The surface this nanobody covers is mostly helical, a hydrophobic patch ringed by polar and charged side chains, with a stretch of strand alongside. It belongs to a RelE/ParE family toxin from a type II toxin-antitoxin system of Bacillota.

Target: MGYKVESTRLAGQDLDEILNYMVKELGSPSAAVDFVDEVDSCYARLAEMPEMYEPCRDIRLKALGYRRAVIKNYVMIYKVVQSISTVFILRFFYGGRDYEKLL

Starting nanobody: QLQLVESGGGLVQPGGSLRLSCEASGFAVSDAAFGWYRQAPGKQRELVAFILTNGSIAYADSVKGRFTISRDNAKNTVYLQMNSLRPEDTAIYYCAARKLRGGIWSIYWGKGTPVTVSS

This is the structural model for those sequences.
């Protein structure tokens, strides 16, 4: 039995916005399906290996225990809470964005 | 209690059609994003189609043009119409809903409905 993977309200909103952007603005619904497959795979890996991706490089975010995983052109920010065996998916950002200032 | 129940699977010959149903209990289908996933023996589960709460739809390339996802709010059911079926479509098909509950986005899975495409 591995870790529970839970997505915060903001992470779910970020994901929904990314998927809608891919379908409607990019006109690439197949890219949106591929992205969900990658996110699902990432969640499965995190359930088994919660610390497999690197800590955030920003000193403040690293001190908060935040980690980052790259999924296609996006960065997923997450945190591991070992005491309750849970990974919290905190946010998704476009990788070219200066997202560290938004956290 | 939130539940998803799939039905409509079975054995069909190549070229045939099936319509899968996913009936939701405990929430309105209009309040969630839905996906149809499939898992063939020995393979990872893969997403084949989704529909967002705003109605935006997407399909995996492997099923595009053959499968159609739809939502019927009156029957509280999401469908997957599968046409021109191929042996490669053989899998257990799962309905999944992504819904915000208690401040957490959760995914709810059905138990699956098996589809076999074989002569």
């Amino acid at each position: 039995m591995g870790y529970k993977v839970e997505s915060t309200r903001l992470a779910g909103q970020d994901l929904d916005e990314i998927l809608n952007y891919m379908v409607k603005e990019l006109g690439s619904p197949s890219a949106a399906v591929d992205f969900v497959d990658e996110v699902d795979s990432c969640y499965a890996r995190l359930a088994e290996m919660p610390e497999m991706y690197e800590p955030c490089r920003d000193i403040r975010l690293k001190a908060l225990g935040y980690r980052r995983a790259v999924i296609k052109n996006y960065v997923m920010i997450y945190k591991v809470v070992q005491s309750i065996s849970t990974v919290f998916i905190l946010r998704f950002f476009y990788g070219g964005r200066d997202y560290e200032k938004l956290l | 209690q939130l539940q998803l129940v799939e039905s409509g699977g079975g054995l069909v010959q190549p070229g045939g059609s099936l319509r899968l149903s996913c009936e939701a209990s405990g929430f309105a289908v209009s309040d969630a994003a839905f996906g149809w996933y499939r898992q063939a023996p020995g393979k990872q589960r893969e997403l084949v189609a989704f529909i967002l709460t705003n109605g935006s739809i997407a399909y995996a390339d492997s099923v595009k043009g053959r499968f159609t996802i739809s939502r019927d709010n009156a029957k509280n059911t999401v469908y997957l119409q599968m046409n021109s079926l191929r042996p490669e479509d053989t899998a257990i098909y799962y309905c999944a809903a992504r819904k915000l509950r208690g401040g957490i986005w959760s995914i709810y899975w059905g138990k699956g409905t098996p589809v076999t495409v074989s002569s």

Nobody has measured binding here; every structure and effect comes from a prediction model. Residues are numbered sequentially along each chain, not by an antibody scheme. Each mutant changes the template, meaning the best nanobody so far.

Problem: Trp105 in CDR3 lies against target Ser7, Arg9 and Gly12, hydrogen bonding to the backbones of the first two. What does Trp105→Phe do to binding?

Solution: Predicted binding is greatly enhanced, and this becomes the template. Phe105 keeps everything except the Arg9 bond, while binder Phe50 gains target Val36. The smaller ring may fit more comfortably.

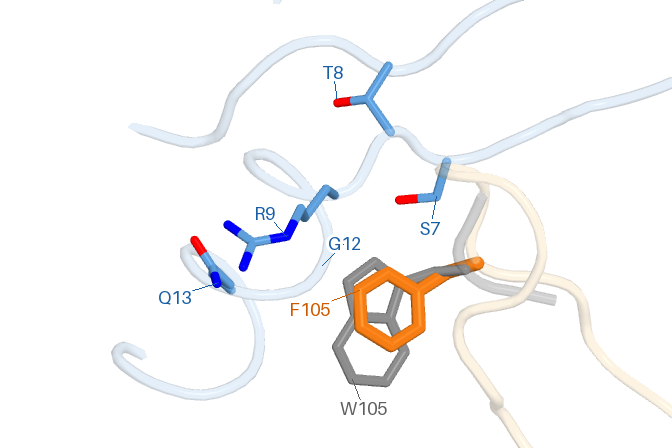
Trp105→Phe beside target Ser7, Arg9 and Gly12, with the old side chain gray, the new one orange and target residues blue. These views use one predicted model apiece and draw its polar contacts as dashes; the discussion ignores those that don't recur across predictions.

Problem: Ser56 hydrogen bonds to target Asn20, Ile104 touches Glu6, Ser7 and Phe88, and Phe105 covers Ser7, Arg9 and Gly12. Is Ser56→Thr/Ile104→Leu/Phe105→Trp a gain or a loss?

Solution: A predicted gain, and all three changes carry forward. Leu104 drops Ser7, and Trp105 regains its Arg9 bond. Thr56 keeps Asn20, bonds to target Lys24 and nestles against Val23 and Lys24. Threonine's extra methyl plausibly helps, though no mutant isolates it.

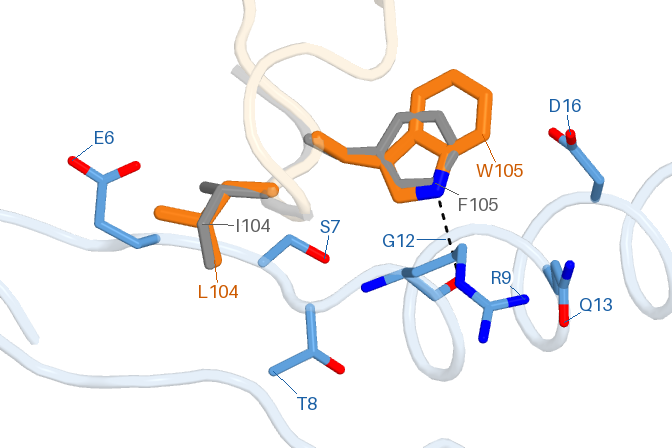
Ile104→Leu/Phe105→Trp near target Glu6, Ser7, Arg9 and Gly12.

Problem: Ala58 rests on target Pro29, Tyr59 grazes Pro29, Ser30 and Val33, and Leu104 meets Glu6 and Phe88. Is Ala58→Val/Tyr59→Val/Leu104→Thr tolerated?

Solution: No, predicted affinity falls sharply. The model cannot place this mutant reliably, so contacts cannot tell us which change matters.

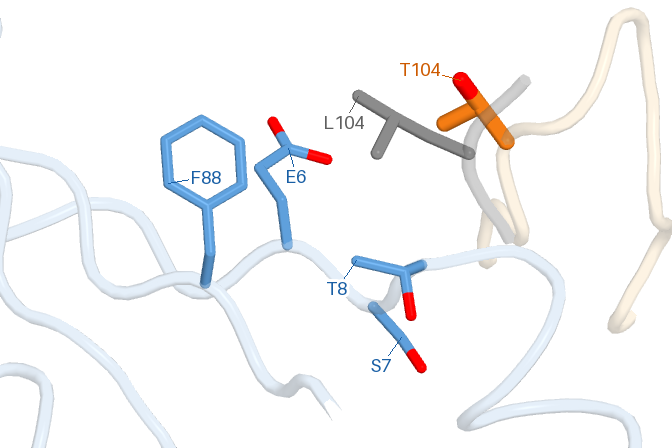
Leu104→Thr laid onto the template's pose, near target Glu6 and Phe88.

Problem: Phe50 in CDR2 covers target Leu19, Ala32, Val33 and Val36, while Trp105 holds Ser7, Arg9 and Gly12. Which binds more strongly, Phe50→Val/Trp105→Thr or the template?

Solution: The template, by a wide computed margin. No dependable complex emerges, perhaps because removing two aromatic rings leaves both patches underfilled.

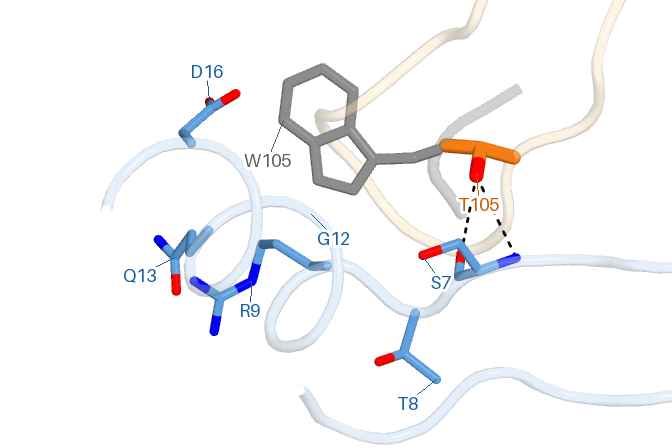
Trp105→Thr with target Ser7, Arg9 and Gly12.

Problem: Thr56 bonds to target Asn20 and Lys24 and touches Val23; Trp105 spans Ser7, Arg9 and Gly12. How does Thr56→Gln/Trp105→Gln affect binding?

Solution: Modelled binding is reduced. Gln56 only leans on Lys24, and Gln105 retains only Ser7. Flexible, polar glutamine seems a poor substitute at one or both sites.

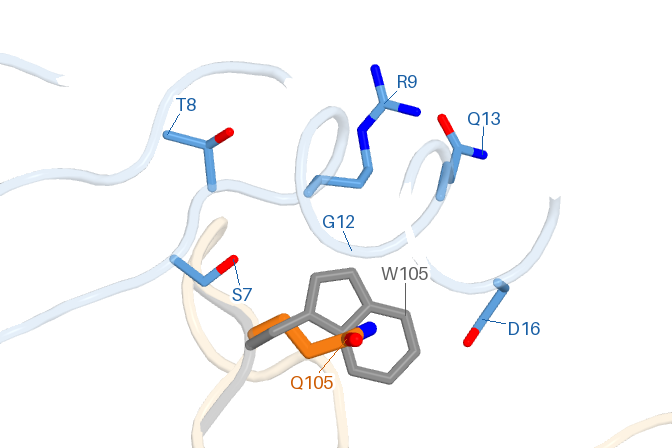
Trp105→Gln with target Ser7, Arg9 and Gly12.

Problem: Phe50 fills the target's hydrophobic patch, Thr56 links Asn20 and Lys24, and Ala58 meets Pro29. Would Phe50→Val/Thr56→Asn/Ala58→Val be a gain or a loss?

Solution: A large predicted loss, with no trustworthy binding arrangement. Each valine also appears in an earlier mutant that fares similarly, making both suspects without establishing either as the cause.

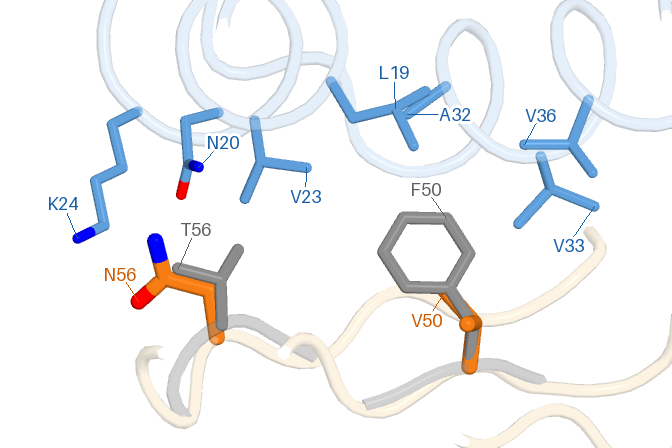
Phe50→Val/Thr56→Asn laid onto the template's pose, near target Leu19, Asn20, Lys24 and Val33.

Problem: Asn54 hydrogen bonds to target Asn20, and Ile57 brushes Val23 and Pro29. Is Asn54→Asp/Ile57→Thr tolerated without loss of affinity?

Solution: No, computed affinity drops. Asp54 trades the Asn20 bond for a salt bridge to target Lys24, while Thr57 remains peripheral. These contacts alone do not explain the decline.

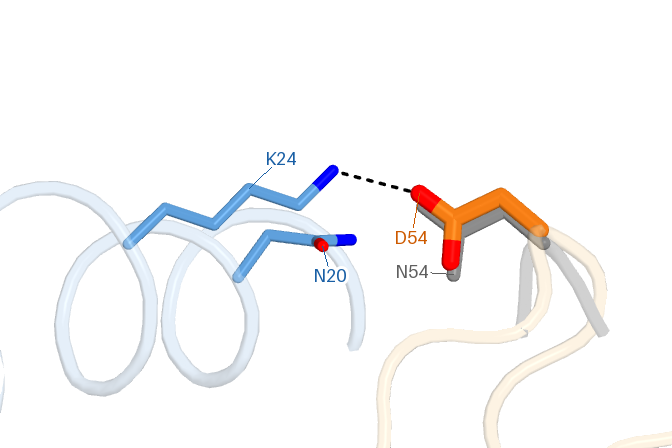
Asn54→Asp with target Asn20 and Lys24.

Problem: Ile57 skims target Val23 and Pro29, Arg98 only grazes Leu15 in this template, and Gly103 pairs its backbone with Arg9's. Which ranks higher, Ile57→Gly/Arg98→Lys/Gly103→Ser or the template?

Solution: The template is predicted to bind more strongly. Local contacts change little, but hydrogen bonds shift elsewhere: binder Asp61 and Trp105 gain bonds to target Ser30 and Thr8, while binder Leu47 and Thr56 lose theirs to Asp37 and Lys24. Glycine may loosen CDR2.

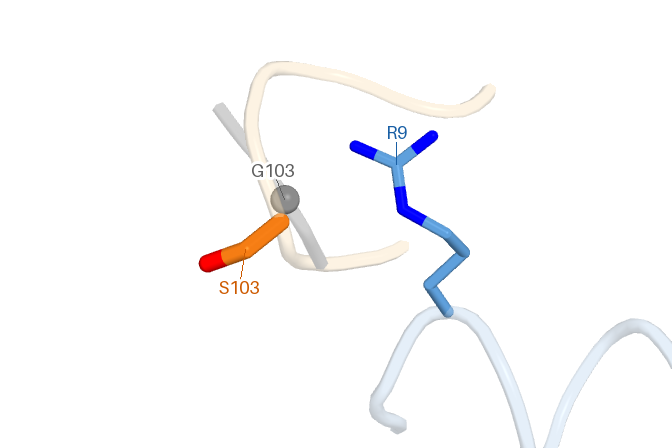
Gly103→Ser beside target Arg9.

Problem: Asn54 bonds to target Asn20, and Leu100 lies against Arg9. What is the consequence of Asn54→Asp/Leu100→Phe?

Solution: Predicted binding is essentially unaltered, so the template stays. Asp54 again bridges to Lys24 and Phe100 still touches Arg9, but binder Gly103 loses its backbone bond. Gains and losses may cancel.

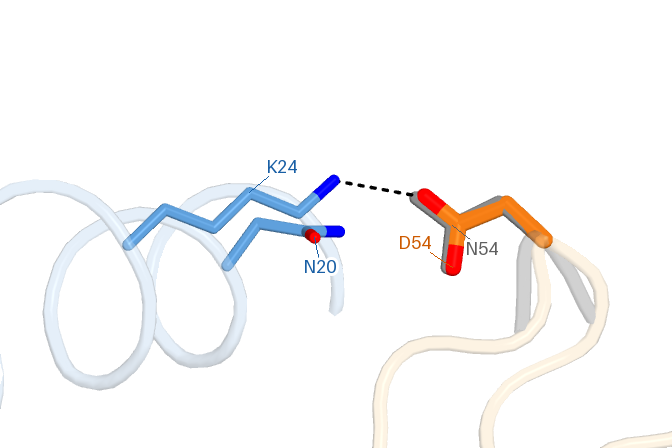
Asn54→Asp near target Asn20 and Lys24.

Problem: With Asn54 bonded to target Asn20 and Leu104 against Glu6 and Phe88, is Asn54→Phe/Leu104→Phe a gain or a loss?

Solution: A modelled loss. Phe104 adds target Thr8, but Phe54 finds no stable partner and binder Thr56 loses its Lys24 bond. The missing polar links probably outweigh the extra packing.

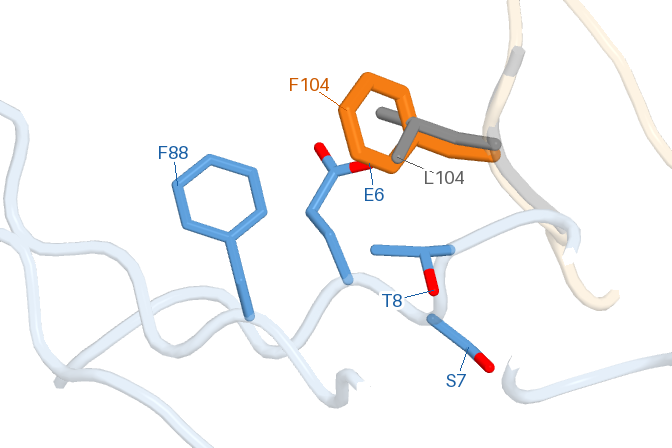
Leu104→Phe with target Glu6, Thr8 and Phe88.

Problem: Tyr59 lightly touches target Pro29, Ser30 and Val33, while Trp105 sits on Ser7, Arg9 and Gly12. Is Tyr59→Ser/Trp105→Phe tolerated?

Solution: Yes, predicted affinity even improves, and both changes enter the template. Ser59 stays peripheral. Phe105 keeps the Ser7 backbone bond and packs against Arg9 and Gly12. The first mutant suggests phenylalanine helps again, though serine's share is unknown.

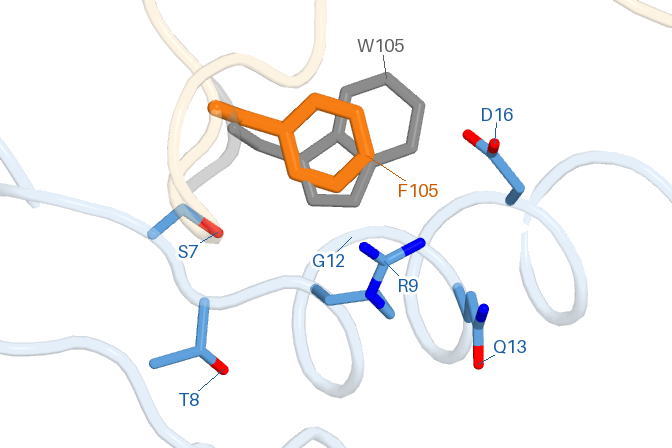
Trp105→Phe with target Ser7, Arg9, Gly12 and Asp16.

Problem: Ala58 touches just Pro29 on the target. Which binds more strongly, Ala58→Met or the template?

Solution: The template is predicted to be far stronger. Met58 reaches Val23, Pro29, Ala32 and Val33, but binder Phe50 loses Ala32, Val33 and Val36. Despite new contacts elsewhere, the longer side chain apparently crowds the ring off its patch.

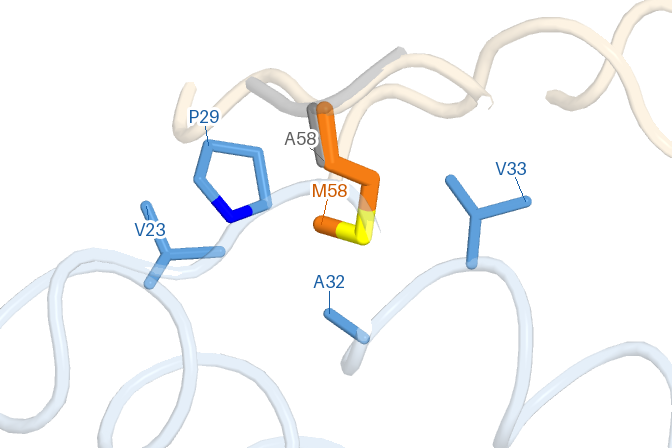
Ala58→Met among target Val23, Pro29, Ala32 and Val33.

Problem: Phe50 contacts target Leu19, Ala32, Val33 and Val36, Ser59 skirts Pro29, Ser30 and Val33, and Leu104 meets Glu6, Thr8 and Phe88. What does Phe50→Trp/Ser59→Asn/Leu104→Ile do?

Solution: Computed binding is greatly reduced, and the mutant's placement is uncertain. Tryptophan may be too bulky here, but the three changes cannot be separated.

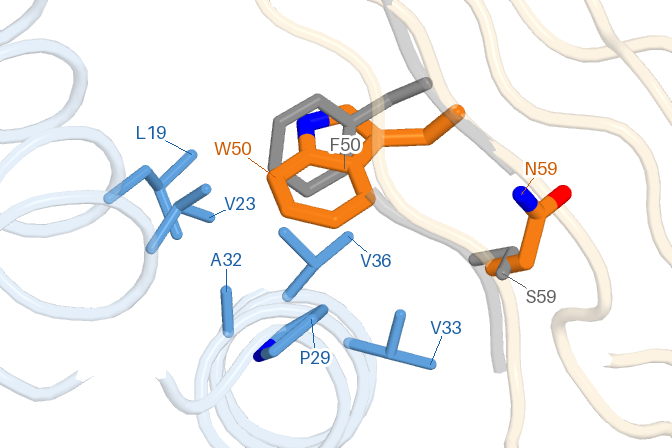
Phe50→Trp/Ser59→Asn with target Leu19, Pro29, Val33 and Val36.

Problem: Ala58 offers a single methyl group to target Pro29. Would Ala58→Phe be a gain or a loss?

Solution: A large predicted loss. Phe58 spreads over target Leu19, Val23, Pro29, Ala32, Val33 and Val36, yet binder Phe50 loses Leu19 and Ala32, and binder Leu47 loses its Asp37 bond. As with methionine, added bulk seems to displace better-fitting neighbours.

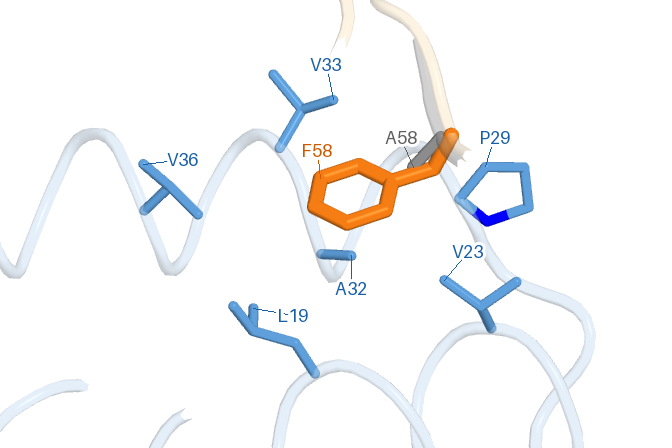
Ala58→Phe among target Leu19, Val23, Pro29 and Ala32.

Problem: Ser59 grazes target Pro29, Ser30 and Val33, and Arg98 now forms a salt bridge with Asp16. Is Ser59→Gly/Arg98→Ile tolerated?

Solution: No, expected affinity drops steeply. Gly59 keeps the same faint contacts, while Ile98 has no lasting partner. Losing a positive charge near the target's acidic residues is a likely cause, though glycine's flexibility could contribute.

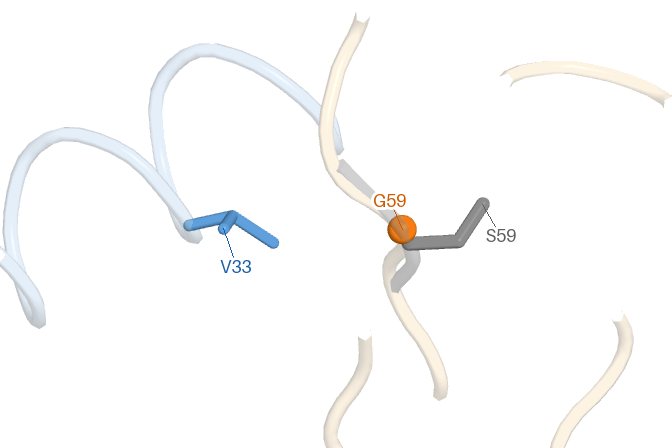
Ser59→Gly beside target Val33.

Problem: Thr56 engages target Asn20, Val23 and Lys24, and Ala58 abuts Pro29. Which binds more strongly, Thr56→Gln/Ala58→Glu or the template?

Solution: The prediction favors the template by far and gives no reliable complex for the mutant. Glutamate probably forces bulk and charge into a tight hydrophobic space, and glutamine may again forfeit threonine's hydrogen bonds.

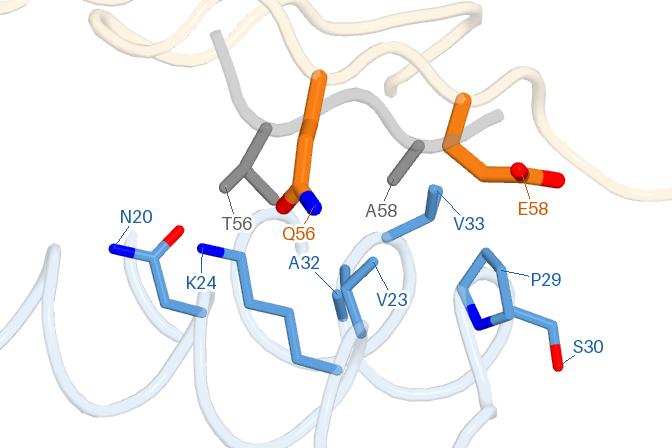
Thr56→Gln/Ala58→Glu with target Asn20, Val23, Lys24 and Pro29.

The best design overall carries Ser56→Thr/Tyr59→Ser/Ile104→Leu/Trp105→Phe. Its interface is confidently modelled, and its predicted binding is far better than the start's.

Final nanobody: QLQLVESGGGLVQPGGSLRLSCEASGFAVSDAAFGWYRQAPGKQRELVAFILTNGTIASADSVKGRFTISRDNAKNTVYLQMNSLRPEDTAIYYCAARKLRGGLFSIYWGKGTPVTVSS

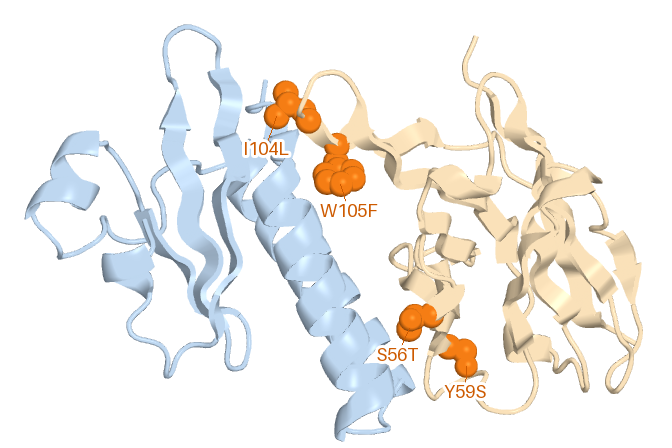
The final complex, with the target pale blue, the binder pale orange and side chains that differ from the start as orange spheres.

On this target's helices, the predictions favor a close hydrophobic fit from binder Leu47, Phe50 and Leu52, with a small alanine at 58 leaving room for the ring. Polar links surround it: binder Asn54 to target Asn20, Thr56 to Asn20 and Lys24, Tyr37 to Asp40, and positively charged Arg98 to Asp16. Around the strand, they favor CDR3 backbone bonds to target Ser7 and Arg9, hydrophobic side chains at binder positions 100 and 104, and phenylalanine at 105.

The clearest thing to avoid is bulk at binder position 58. Replacing Phe50, lengthening Thr56, removing the charge at 98 or making 105 polar also accompanies weaker predicted binding, although each appears only in combination with other changes.